A tryptophan on a β-strand, surrounded by lysines and nonpolar side chains, marks this site on a phosphoesterase from the Parcubacteria group. The binder is a 73-residue minibinder. Every structure and outcome here comes from a computer model's prediction, and none from a laboratory measurement.

Target sequence: MKIAIISDTHDNIPNIEKLLSFLKKEGIKTIIHCGDVCNIEVIKKLEENFKSKIYLTLGNADLREKIKQEIKNIKLFEDYGEIDIESLKIAFCHKPILAEKISQEKKYDFIFHGHTHKPWLKKNGNCIIANPGNLAGVVFKPTFAILDTETRKLSLKILEKI

Starting binder: MKTREEMKELMKELNEKYGEDIINVEWFETDDDEDFENKLELAMEILTYHYKKGELTEEEYDEMMDAIEEYLQ

This is the structural model for those sequences.
Amino acid sequence: MKIAIISDTHDNIPNIEKLLSFLKKEGIKTIIHCGDVCNIEVIKKLEENFKSKIYLTLGNADLREKIKQEIKNIKLFEDYGEIDIESLKIAFCHKPILAEKISQEKKYDFIFHGHTHKPWLKKNGNCIIANPGNLAGVVFKPTFAILDTETRKLSLKILEKI
Amino acid sequence: MKTREEMKELMKELNEKYGEDIINVEWFETDDDEDFENKLELAMEILTYHYKKGELTEEEYDEMMDAIEEYLQ
């Protein structure tokens, strides 16, 4: 299957809407969000407009107190998330320093993070540590990544070119 | 003048000089010429960011930007 990896959406609703339209068109049914949602309105937009699975970790976002646990299709992780999908072990968090720490403590196929807004990747043995960039378009144009779990290929996508 | 492989080699050389990935060559593994060129445009933003932070020399910045601009023409 294909998984969308996004981060640092902030409150750019138009960019989120464009992403969700693309995911629907491509039949992509899973999102990993690496944090800096910043606004409950973004969480509501995701919940209402993406009926499939969303795995979300929070960044430095101050929304922890305001996010209710009763979010139907969103699995929320406070420090970092772990999921097993089609024999892949995937972790995700917000800050790169935590991603590096996690990589030293346990073996993963992929570790995703955000925070720096720069799309970036590093190979650490058999693990790929990657930042999909920021979807909000802060400093760098908006980007996201697509993981193909069958081929293990991670592809960077530029939002304005989809 | 330069091929895709020559462009990727320039990015690798820059990365090796700094001992870290300034531009991730892995993102350029694509069969789509337009996708490759779009990612070069993104690379120009990344290079400019590092240059403005004082993390690249003027010579390195100018050489990379000139090579990308020539490729995109």
């Amino acid at each position: 299957m294909k998984i969308a990896i996004i981060s640092d959406t902030h409150d750019n609703i138009p960019n989120i809407e464009k992403l969700l339209s693309f995911l629907k068109k491509e039949g992509i049914k899973t999102i990993i969000h690496c944090g800096d949602v910043c606004n409950i309105e973004v969480i509501k937009k995701l919940e209402e407009n993406f009926k499939s699975k969303i795995y979300l970790t929070l960044g430095n976002a101050d929304l922890r107190e305001k996010i209710k646990q009763e979010i139907k299709n969103i699995k929320l992780f406070e420090d970092y998330g772990e999921i097993d999908i089609e024999s892949l072990k995937i972790a995700f968090c917000h800050k790169p320093i935590l991603a590096e720490k996690i990589s030293q403590e346990k073996k993963y196929d992929f570790i995703f993070h955000g925070h720096t807004h720069k799309p970036w990747l590093k190979k650490n043995g058999n693990c790929i540590i990657a930042n999909p960039g920021n979807l909000a378009g802060v400093v760098f144009k908006p980007t996201f990544a697509i993981l193909d779990t069958e081929t293990r290929k991670l592809s960077l996508k530029i939002l304005e070119k989809i | 003048m330069k091929t895709r492989e020559e462009m990727k080699e320039l990015m690798k050389e820059l990365n090796e000089k700094y001992g870290e990935d300034i531009i991730n060559v892995e993102w350029f593994e694509t069969d789509d010429d337009e996708d490759f060129e779009n990612k070069l445009e993104l690379a120009m933003e990344i290079l400019t960011y590092h240059y403005k932070k004082g993390e690249l020399t003027e010579e390195e910045y100018d050489e990379m930007m000139d090579a990308i601009e020539e490729y995109l023409q």

All mutations are in the binder, and every residue numbered above 100 belongs to the target. Initially, a binder loop runs alongside Trp120 and Leu121, while the binder's second helix lies across Val139, Phe140, Lys141 and Leu156. Each step is compared with the working design, the best one so far.

## Step 1: Leu42 and Ile46

On the second helix, Leu42 rests against Lys141, and Ile46 against Lys118 and Phe140. What do p.Leu42Arg and p.Ile46Leu do together?

Predicted affinity falls sharply. Leu46 keeps the same partners, while Arg42 reaches Pro119, Phe140, Thr143 and Leu156 and hydrogen-bonds to the Lys141 backbone. Glu45 loses its salt bridge to Lys141. A positive charge may be unwelcome among nonpolar groups and lysines, though either mutation could be responsible.

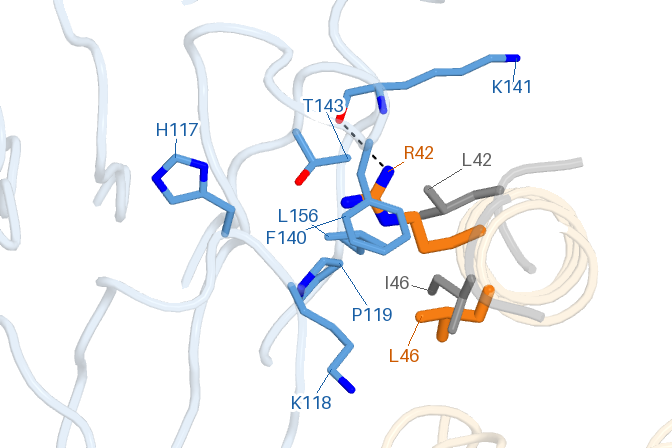
Close-up of p.Leu42Arg and p.Ile46Leu near Lys118, Phe140 and Lys141, with old side chains gray, new ones orange and target residues blue. Throughout, dashed lines are the polar contacts of just the one model drawn; some don't hold up in repeat predictions, and the text doesn't count them.

## Step 2: Trp27 and Lys39

Trp27, in the loop, contacts Trp120, Leu121 and Leu154 through Leu156. Helical Lys39 lies against Leu156 and hydrogen-bonds to its backbone. How does the design fare with p.Trp27Phe and p.Lys39Gln?

It is less likely to bind, by the model. Phe27 only grazes Leu121, and Gln39 hardly reaches Leu156. Neighboring Phe28 takes over some packing, but apparently cannot offset the lost contacts, which include Asn24's hydrogen bond to Leu121.

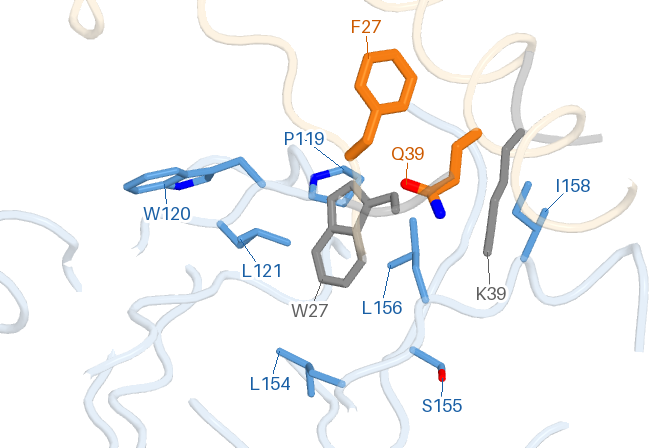
The mutations p.Trp27Phe and p.Lys39Gln, with Trp120, Leu121 and Leu156.

## Step 3: Asn24 and Glu29

Also in the loop, Asn24 touches Trp120 and Leu121 and hydrogen-bonds to the Leu121 backbone, while Glu29 just brushes Lys153. What follows from p.Asn24Ser and p.Glu29Asn?

Predicted binding is stronger, and both mutations enter the working design. Ser24 and Asn29 keep their predecessors' contacts, while Glu26 gains a salt bridge to Lys123 and Trp27 reaches Ala130. The loop may settle better, but neither mutation can be credited alone.

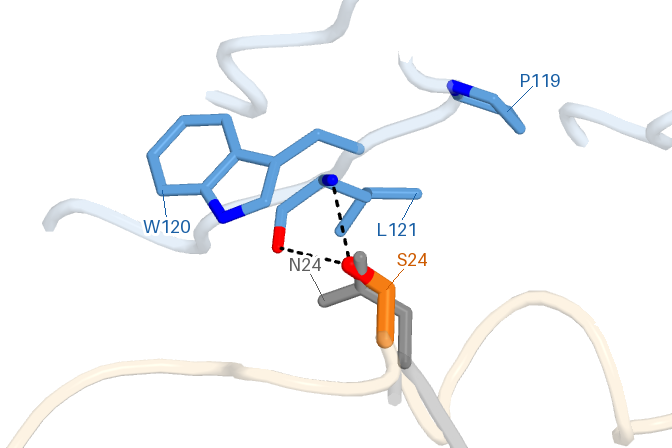
The mutation p.Asn24Ser beside Pro119, Trp120 and Leu121.

## Step 4: Leu42

Leu42 still leans on Lys141 from the second helix. What is the effect of p.Leu42Gln by itself?

Predicted affinity falls. Gln42 touches Pro119 and Leu156 instead, and loop residues Asp21 and Ile22 lose their backbone hydrogen bonds to the target. These largely nonpolar surroundings probably suit leucine better than an amide, which must shed water to enter.

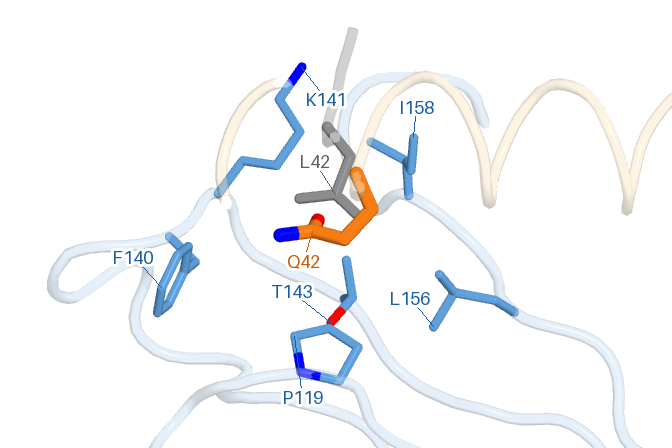
The mutation p.Leu42Gln among Pro119, Lys141 and Leu156.

## Step 5: Glu41 and Ile46

Along the helix, Glu41 forms a salt bridge with Lys161, and Ile46 sits against Phe140. What happens when p.Glu41Asp and p.Ile46Ala shorten both?

The pair is predicted to diminish binding greatly. Asp41 pairs with both Lys141 and Lys161 and touches Ile158, but Ala46 scarcely reaches Lys118 or Phe140. Since the acid keeps its role, lost nonpolar packing at position 46 is the likelier cause.

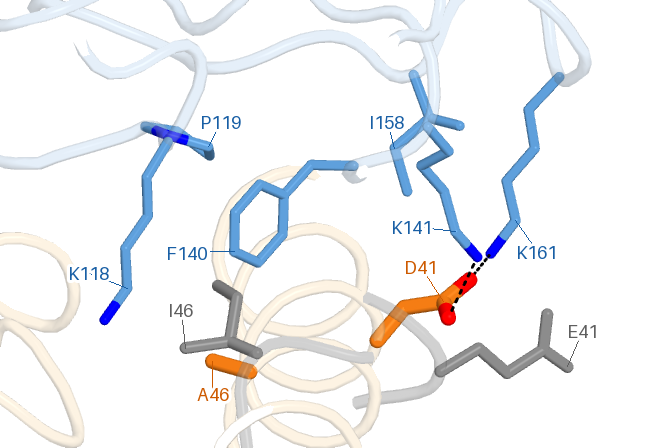
The mutations p.Glu41Asp and p.Ile46Ala, with Phe140, Lys141 and Lys161.

## Step 6: Glu45

Helical Glu45 lies against Lys141, forming a salt bridge with its side chain and a hydrogen bond with its backbone. What does removing the charge with p.Glu45Gln do?

Predicted affinity holds about steady, and the working design keeps Glu45. Gln45 preserves the backbone hydrogen bond and touches Phe140 as well as Lys141. Its salt bridge goes, as does Glu41's to Lys161, suggesting that these charge pairs are dispensable here.

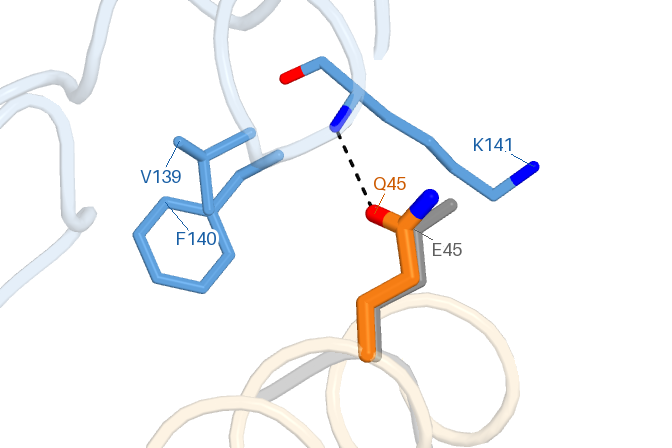
The mutation p.Glu45Gln next to Phe140 and Lys141.

## Step 7: Tyr49

Farther along the helix, Tyr49 covers Val139 and Phe140. How does the larger ring of p.Tyr49Trp fare?

Predicted binding is essentially unchanged, so Tyr49 stays. Trp49 covers the same residues, which suggests that either aromatic ring serves this nonpolar patch.

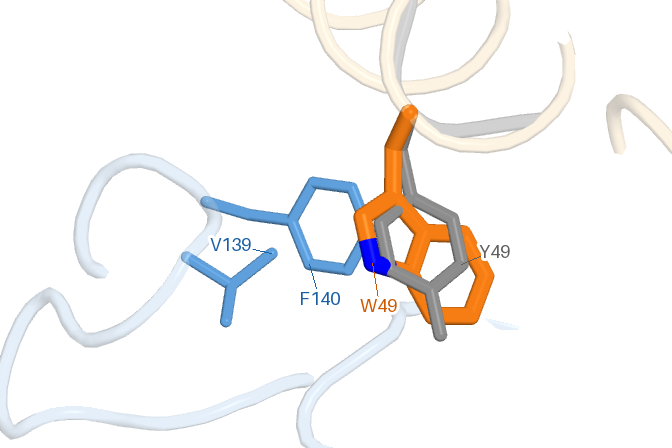
The mutation p.Tyr49Trp against Val139 and Phe140.

## Step 8: Ile22 and Asn38

The backbone of loop residue Ile22 hydrogen-bonds to Lys118, and helical Asn38 touches Lys161. What comes of p.Ile22Gln with p.Asn38Asp?

The design is far less likely to bind, by the model. Gln22 keeps the backbone bond, and Asp38 gains a salt bridge to Lys161. However, Glu41 and Glu45 lose their salt bridges, and Asp21 its backbone bond to Trp120. The new acid may compete with Glu41, or isoleucine may help shape the loop.

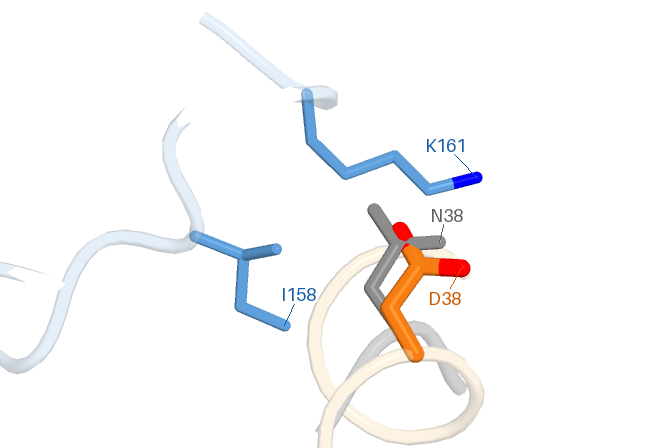
The mutation p.Asn38Asp near Ile158 and Lys161.

## Step 9: Asp21 and Asn38

Asp21 makes a backbone hydrogen bond from the loop to Trp120, while Asn38 meets Lys161. How do the nonpolar replacements p.Asp21Phe and p.Asn38Val perform?

Predicted binding is much weaker. Val38 contacts Ile158 and Lys161, but Phe21 loses the backbone bond and only skims Lys118. Ile22 also lets go of Lys118, and Glu26 of Lys123, so a displaced loop is a plausible cause.

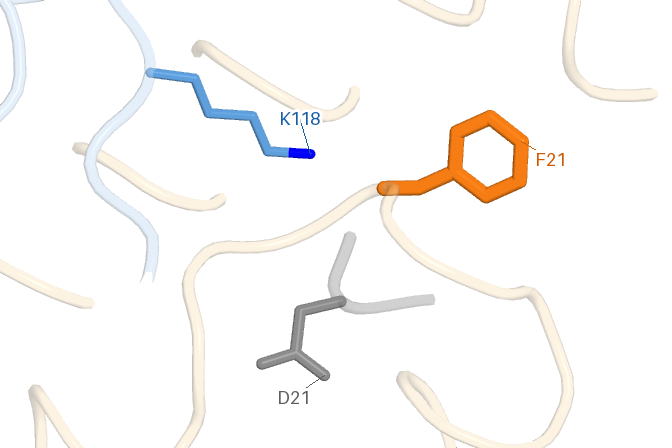
The mutation p.Asp21Phe near Lys118, with the old binder laid onto the new pose.

## Step 10: Leu42 and Tyr49

Leu42 contacts Lys141, and Tyr49 lies over Val139 and Phe140. What if both helix positions become phenylalanine, through p.Leu42Phe and p.Tyr49Phe?

Together they are predicted to diminish binding. Phe49 keeps tyrosine's partners, while Phe42 spreads across Pro119, Phe140, Lys141, Thr143 and Leu156. Asp21 and Ile22 lose their backbone bonds. The ring at position 42 may fit less well than leucine despite touching more, although its effect is not isolated.

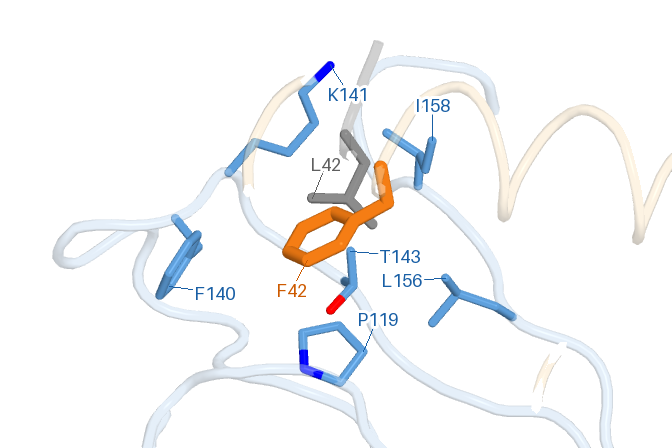
The mutation p.Leu42Phe amid Pro119, Phe140, Thr143 and Leu156.

## Step 11: Asn38

Asn38 sits on the helix beside Lys161. What does the longer, acidic side chain of p.Asn38Glu bring?

Predicted affinity drops. Glu38 touches Lys161 without forming a salt bridge, and nothing else changes detectably. The contacts leave this result unexplained.

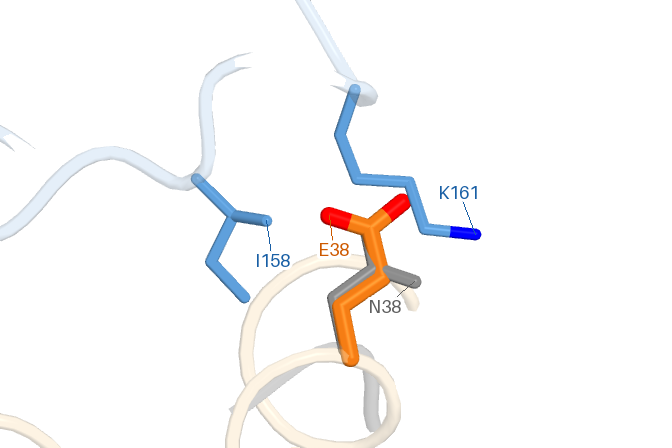
The mutation p.Asn38Glu beside Ile158 and Lys161.

## Step 12: Glu45 and Ile46

These helix neighbors hold Lys141 and Phe140, respectively, with Glu45 supplying both a salt bridge and a hydrogen bond. What do p.Glu45Met and p.Ile46Leu change?

Predicted affinity falls steeply. Met45 lies against Phe140 and Lys141 but makes neither polar interaction, and Leu46 touches Lys118, Trp120 and Phe140. Glutamine's showing in step 6 points to the lost hydrogen bond, but Leu46 also features in step 1's large decline, so either mutation may contribute.

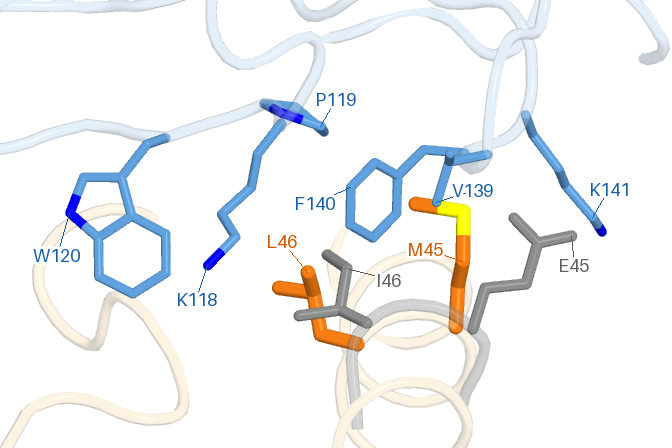
The mutations p.Glu45Met and p.Ile46Leu, with Lys118, Trp120, Phe140 and Lys141.

## Step 13: Trp27

From the loop, Trp27 spans Trp120, Leu121, Ala130 and Leu154 through Leu156. What happens with the smaller, polar side chain of p.Trp27Gln?

The mutation is predicted to boost binding and joins the working design. Gln27 stays against Trp120 and Leu121 and hydrogen-bonds to the Pro119 backbone. Asp21 and Ile22 give up their backbone bonds, while Asp31 pairs with Lys153 and Asp35 meets Ser155. Shrinking alone may not explain the gain, given step 2's phenylalanine; the new hydrogen bond probably helps.

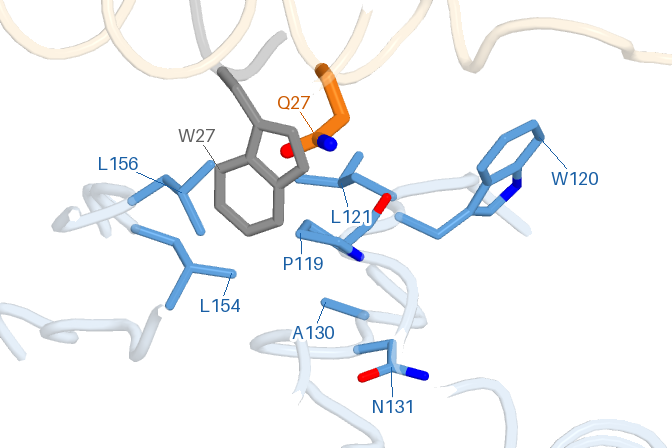
The mutation p.Trp27Gln with Pro119, Trp120, Leu121 and Leu156.

## Step 14: Ser24 and Glu26

Ser24 touches Trp120 and hydrogen-bonds to the Leu121 backbone, while its loop neighbor Glu26 runs along Leu121, Lys122 and Lys123. How do p.Ser24Val and p.Glu26Tyr fare?

Predicted binding is weaker, and the binder shifts on the target. Val24 keeps Trp120 but has no hydroxyl to bond with, and Tyr26 finds no stable partner. Gln27 loses its bond to Pro119. The loop seems to depend on polar groups along this strand.

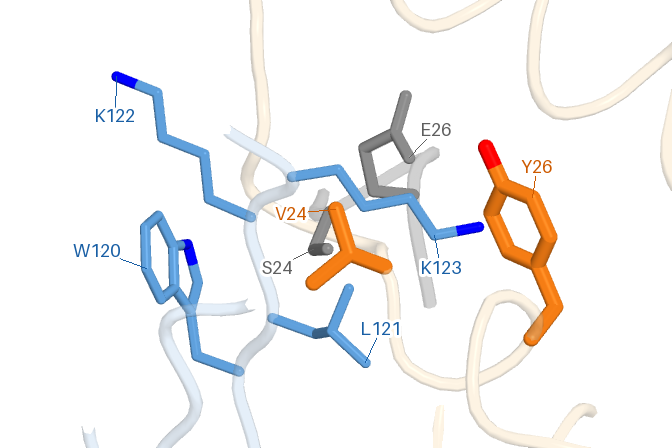
The mutations p.Ser24Val and p.Glu26Tyr along Trp120, Leu121, Lys122 and Lys123.

## Step 15: Asp35

Early in the second helix, Asp35 touches Ser155 and hydrogen-bonds to the Leu156 backbone. What does trimming it with p.Asp35Ala do?

The model makes this design much less likely to bind. Ala35 has no lasting target contact, and both the Asp31–Lys153 salt bridge and the Gln27–Pro119 hydrogen bond disappear. Aspartate probably anchors this end of the helix and helps position the preceding loop.

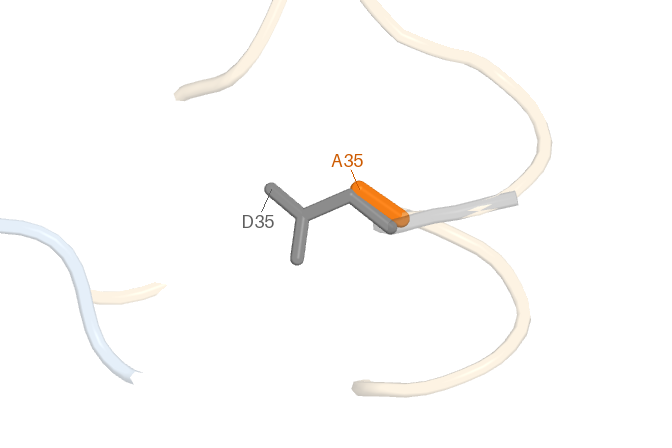
The mutation p.Asp35Ala, with the old binder laid onto the new pose and no target residue close enough to be drawn.

## Step 16: Ser24

Loop residue Ser24 lies against Trp120 and bonds to the Leu121 backbone. What is the result of p.Ser24Leu alone?

It is predicted to diminish binding. Leu24 touches Trp120 and Lys122 but, like valine, loses the hydrogen bond. Asparagine and serine both make that bond, so a small polar side chain appears to suit this position better than a nonpolar one.

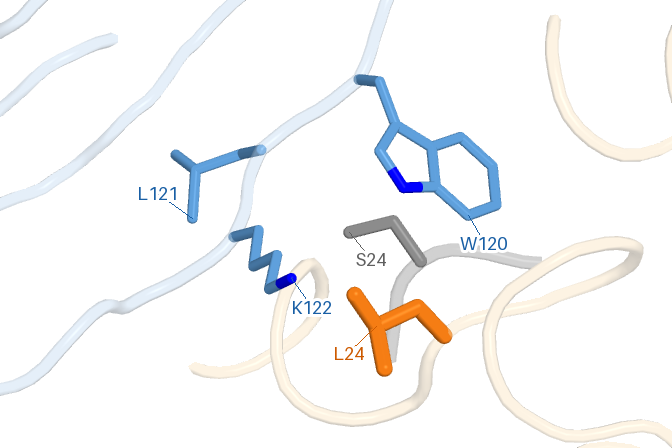
The mutation p.Ser24Leu beside Trp120, Leu121 and Lys122.

## Step 17: Glu26 and Glu41

In the loop, Glu26 contacts Leu121 through Lys123. On the helix, Glu41 now pairs with Lys141 and Lys161 and touches Ile158. What do p.Glu26Asp and p.Glu41Asp do?

Predicted affinity stays about level, and both glutamates remain in the working design. The aspartates keep the same partners, with Asp26 adding a hydrogen bond to the Lys123 backbone. Either length of acid seems acceptable, which adds to the suspicion on Ala46 in step 5.

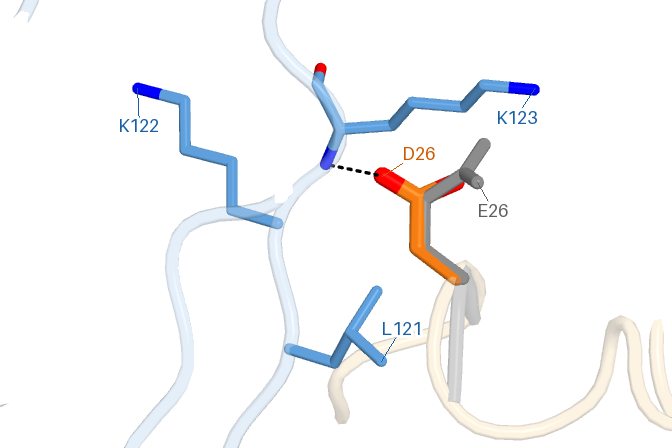
The mutation p.Glu26Asp alongside Leu121, Lys122 and Lys123.

## Step 18: Gln27 and Glu41

Gln27 bonds to the Pro119 backbone and touches Trp120 and Leu121, while Glu41 bridges Lys141 and Lys161. What follows from p.Gln27His and p.Glu41Pro?

Predicted binding weakens. His27 contacts Pro119, Trp120, Leu121 and Leu156 but lacks the hydrogen bond. Pro41 forms no salt bridges and hardly meets Lys141. Proline also tends to distort helices, so both mutations are plausible causes.

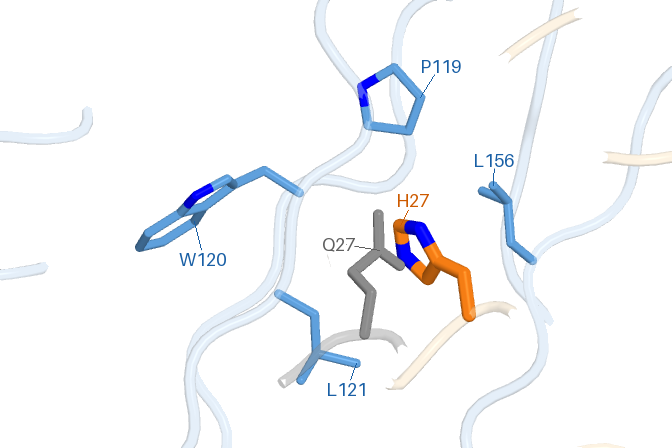
The mutation p.Gln27His near Pro119, Trp120, Leu121 and Leu156.

## Step 19: Ile22

By now, loop residue Ile22 only brushes Trp120. What is the effect of p.Ile22Thr?

Predicted affinity falls a long way. Thr22 makes no consistent target contact, Asp21 leaves Trp120 as Glu20 moves in, and Gln27 loses its bond to Pro119. Isoleucine may support the loop's shape from within the binder, which would also fit step 8's glutamine.

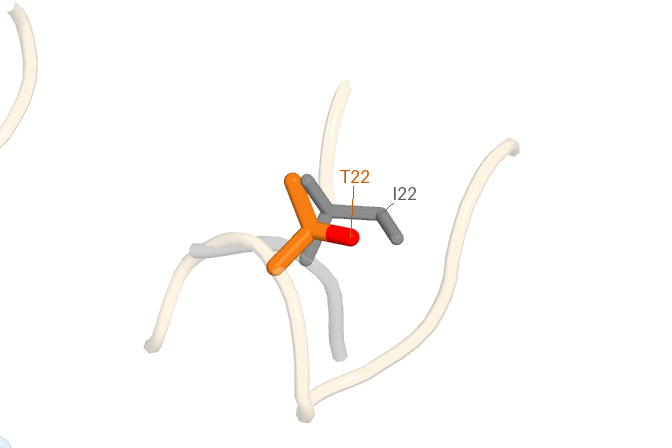
The mutation p.Ile22Thr, with no target residue close enough to be drawn.

## What this target wants

The best design comes from step 13 and carries p.Asn24Ser, p.Trp27Gln and p.Glu29Asn. Its predicted binding is much stronger than the starting binder's, and its interface is modelled with confidence.

Final binder: MKTREEMKELMKELNEKYGEDIISVEQFNTDDDEDFENKLELAMEILTYHYKKGELTEEEYDEMMDAIEEYLQ

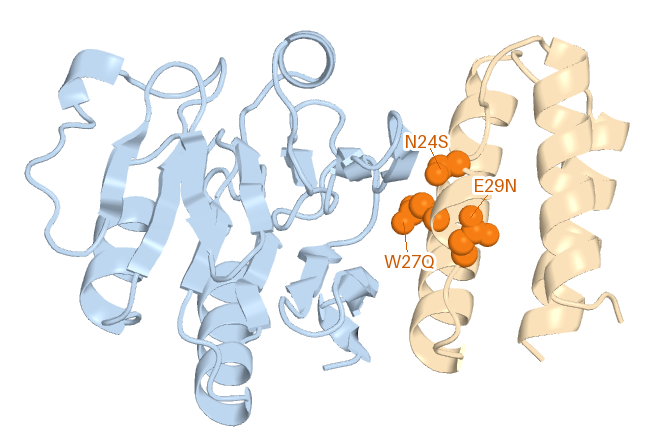
The final complex, with the target pale blue, the binder pale orange and side chains that differ from the start as orange spheres.

The predictions favor polar side chains that hydrogen-bond to the target's backbone: Ser24 to Leu121, Gln27 to Pro119, Asp35 to Leu156, and glutamate or glutamine at position 45 to Lys141. Asn38, which also bonds to Leu156 in the final design, is preferred to every replacement tried. Glutamate or aspartate serves at positions 26 and 41, near the target's lysines.

On the helix's nonpolar face, they favor Leu42 among Pro119, Thr143, Leu156 and Ile158, Ile46 against Lys118 and Phe140, and tyrosine or tryptophan at position 49 over Val139 and Phe140. The case for Ile46 rests only on paired mutations. Ile22 is worth keeping despite its slight contact with the target.

The predictions argue against nonpolar replacements for the backbone-bonding residues, polar or bulkier side chains at position 42, polar ones at 22, and an acid at 38 simply because a lysine is near. Touching more of this target does not by itself raise predicted affinity.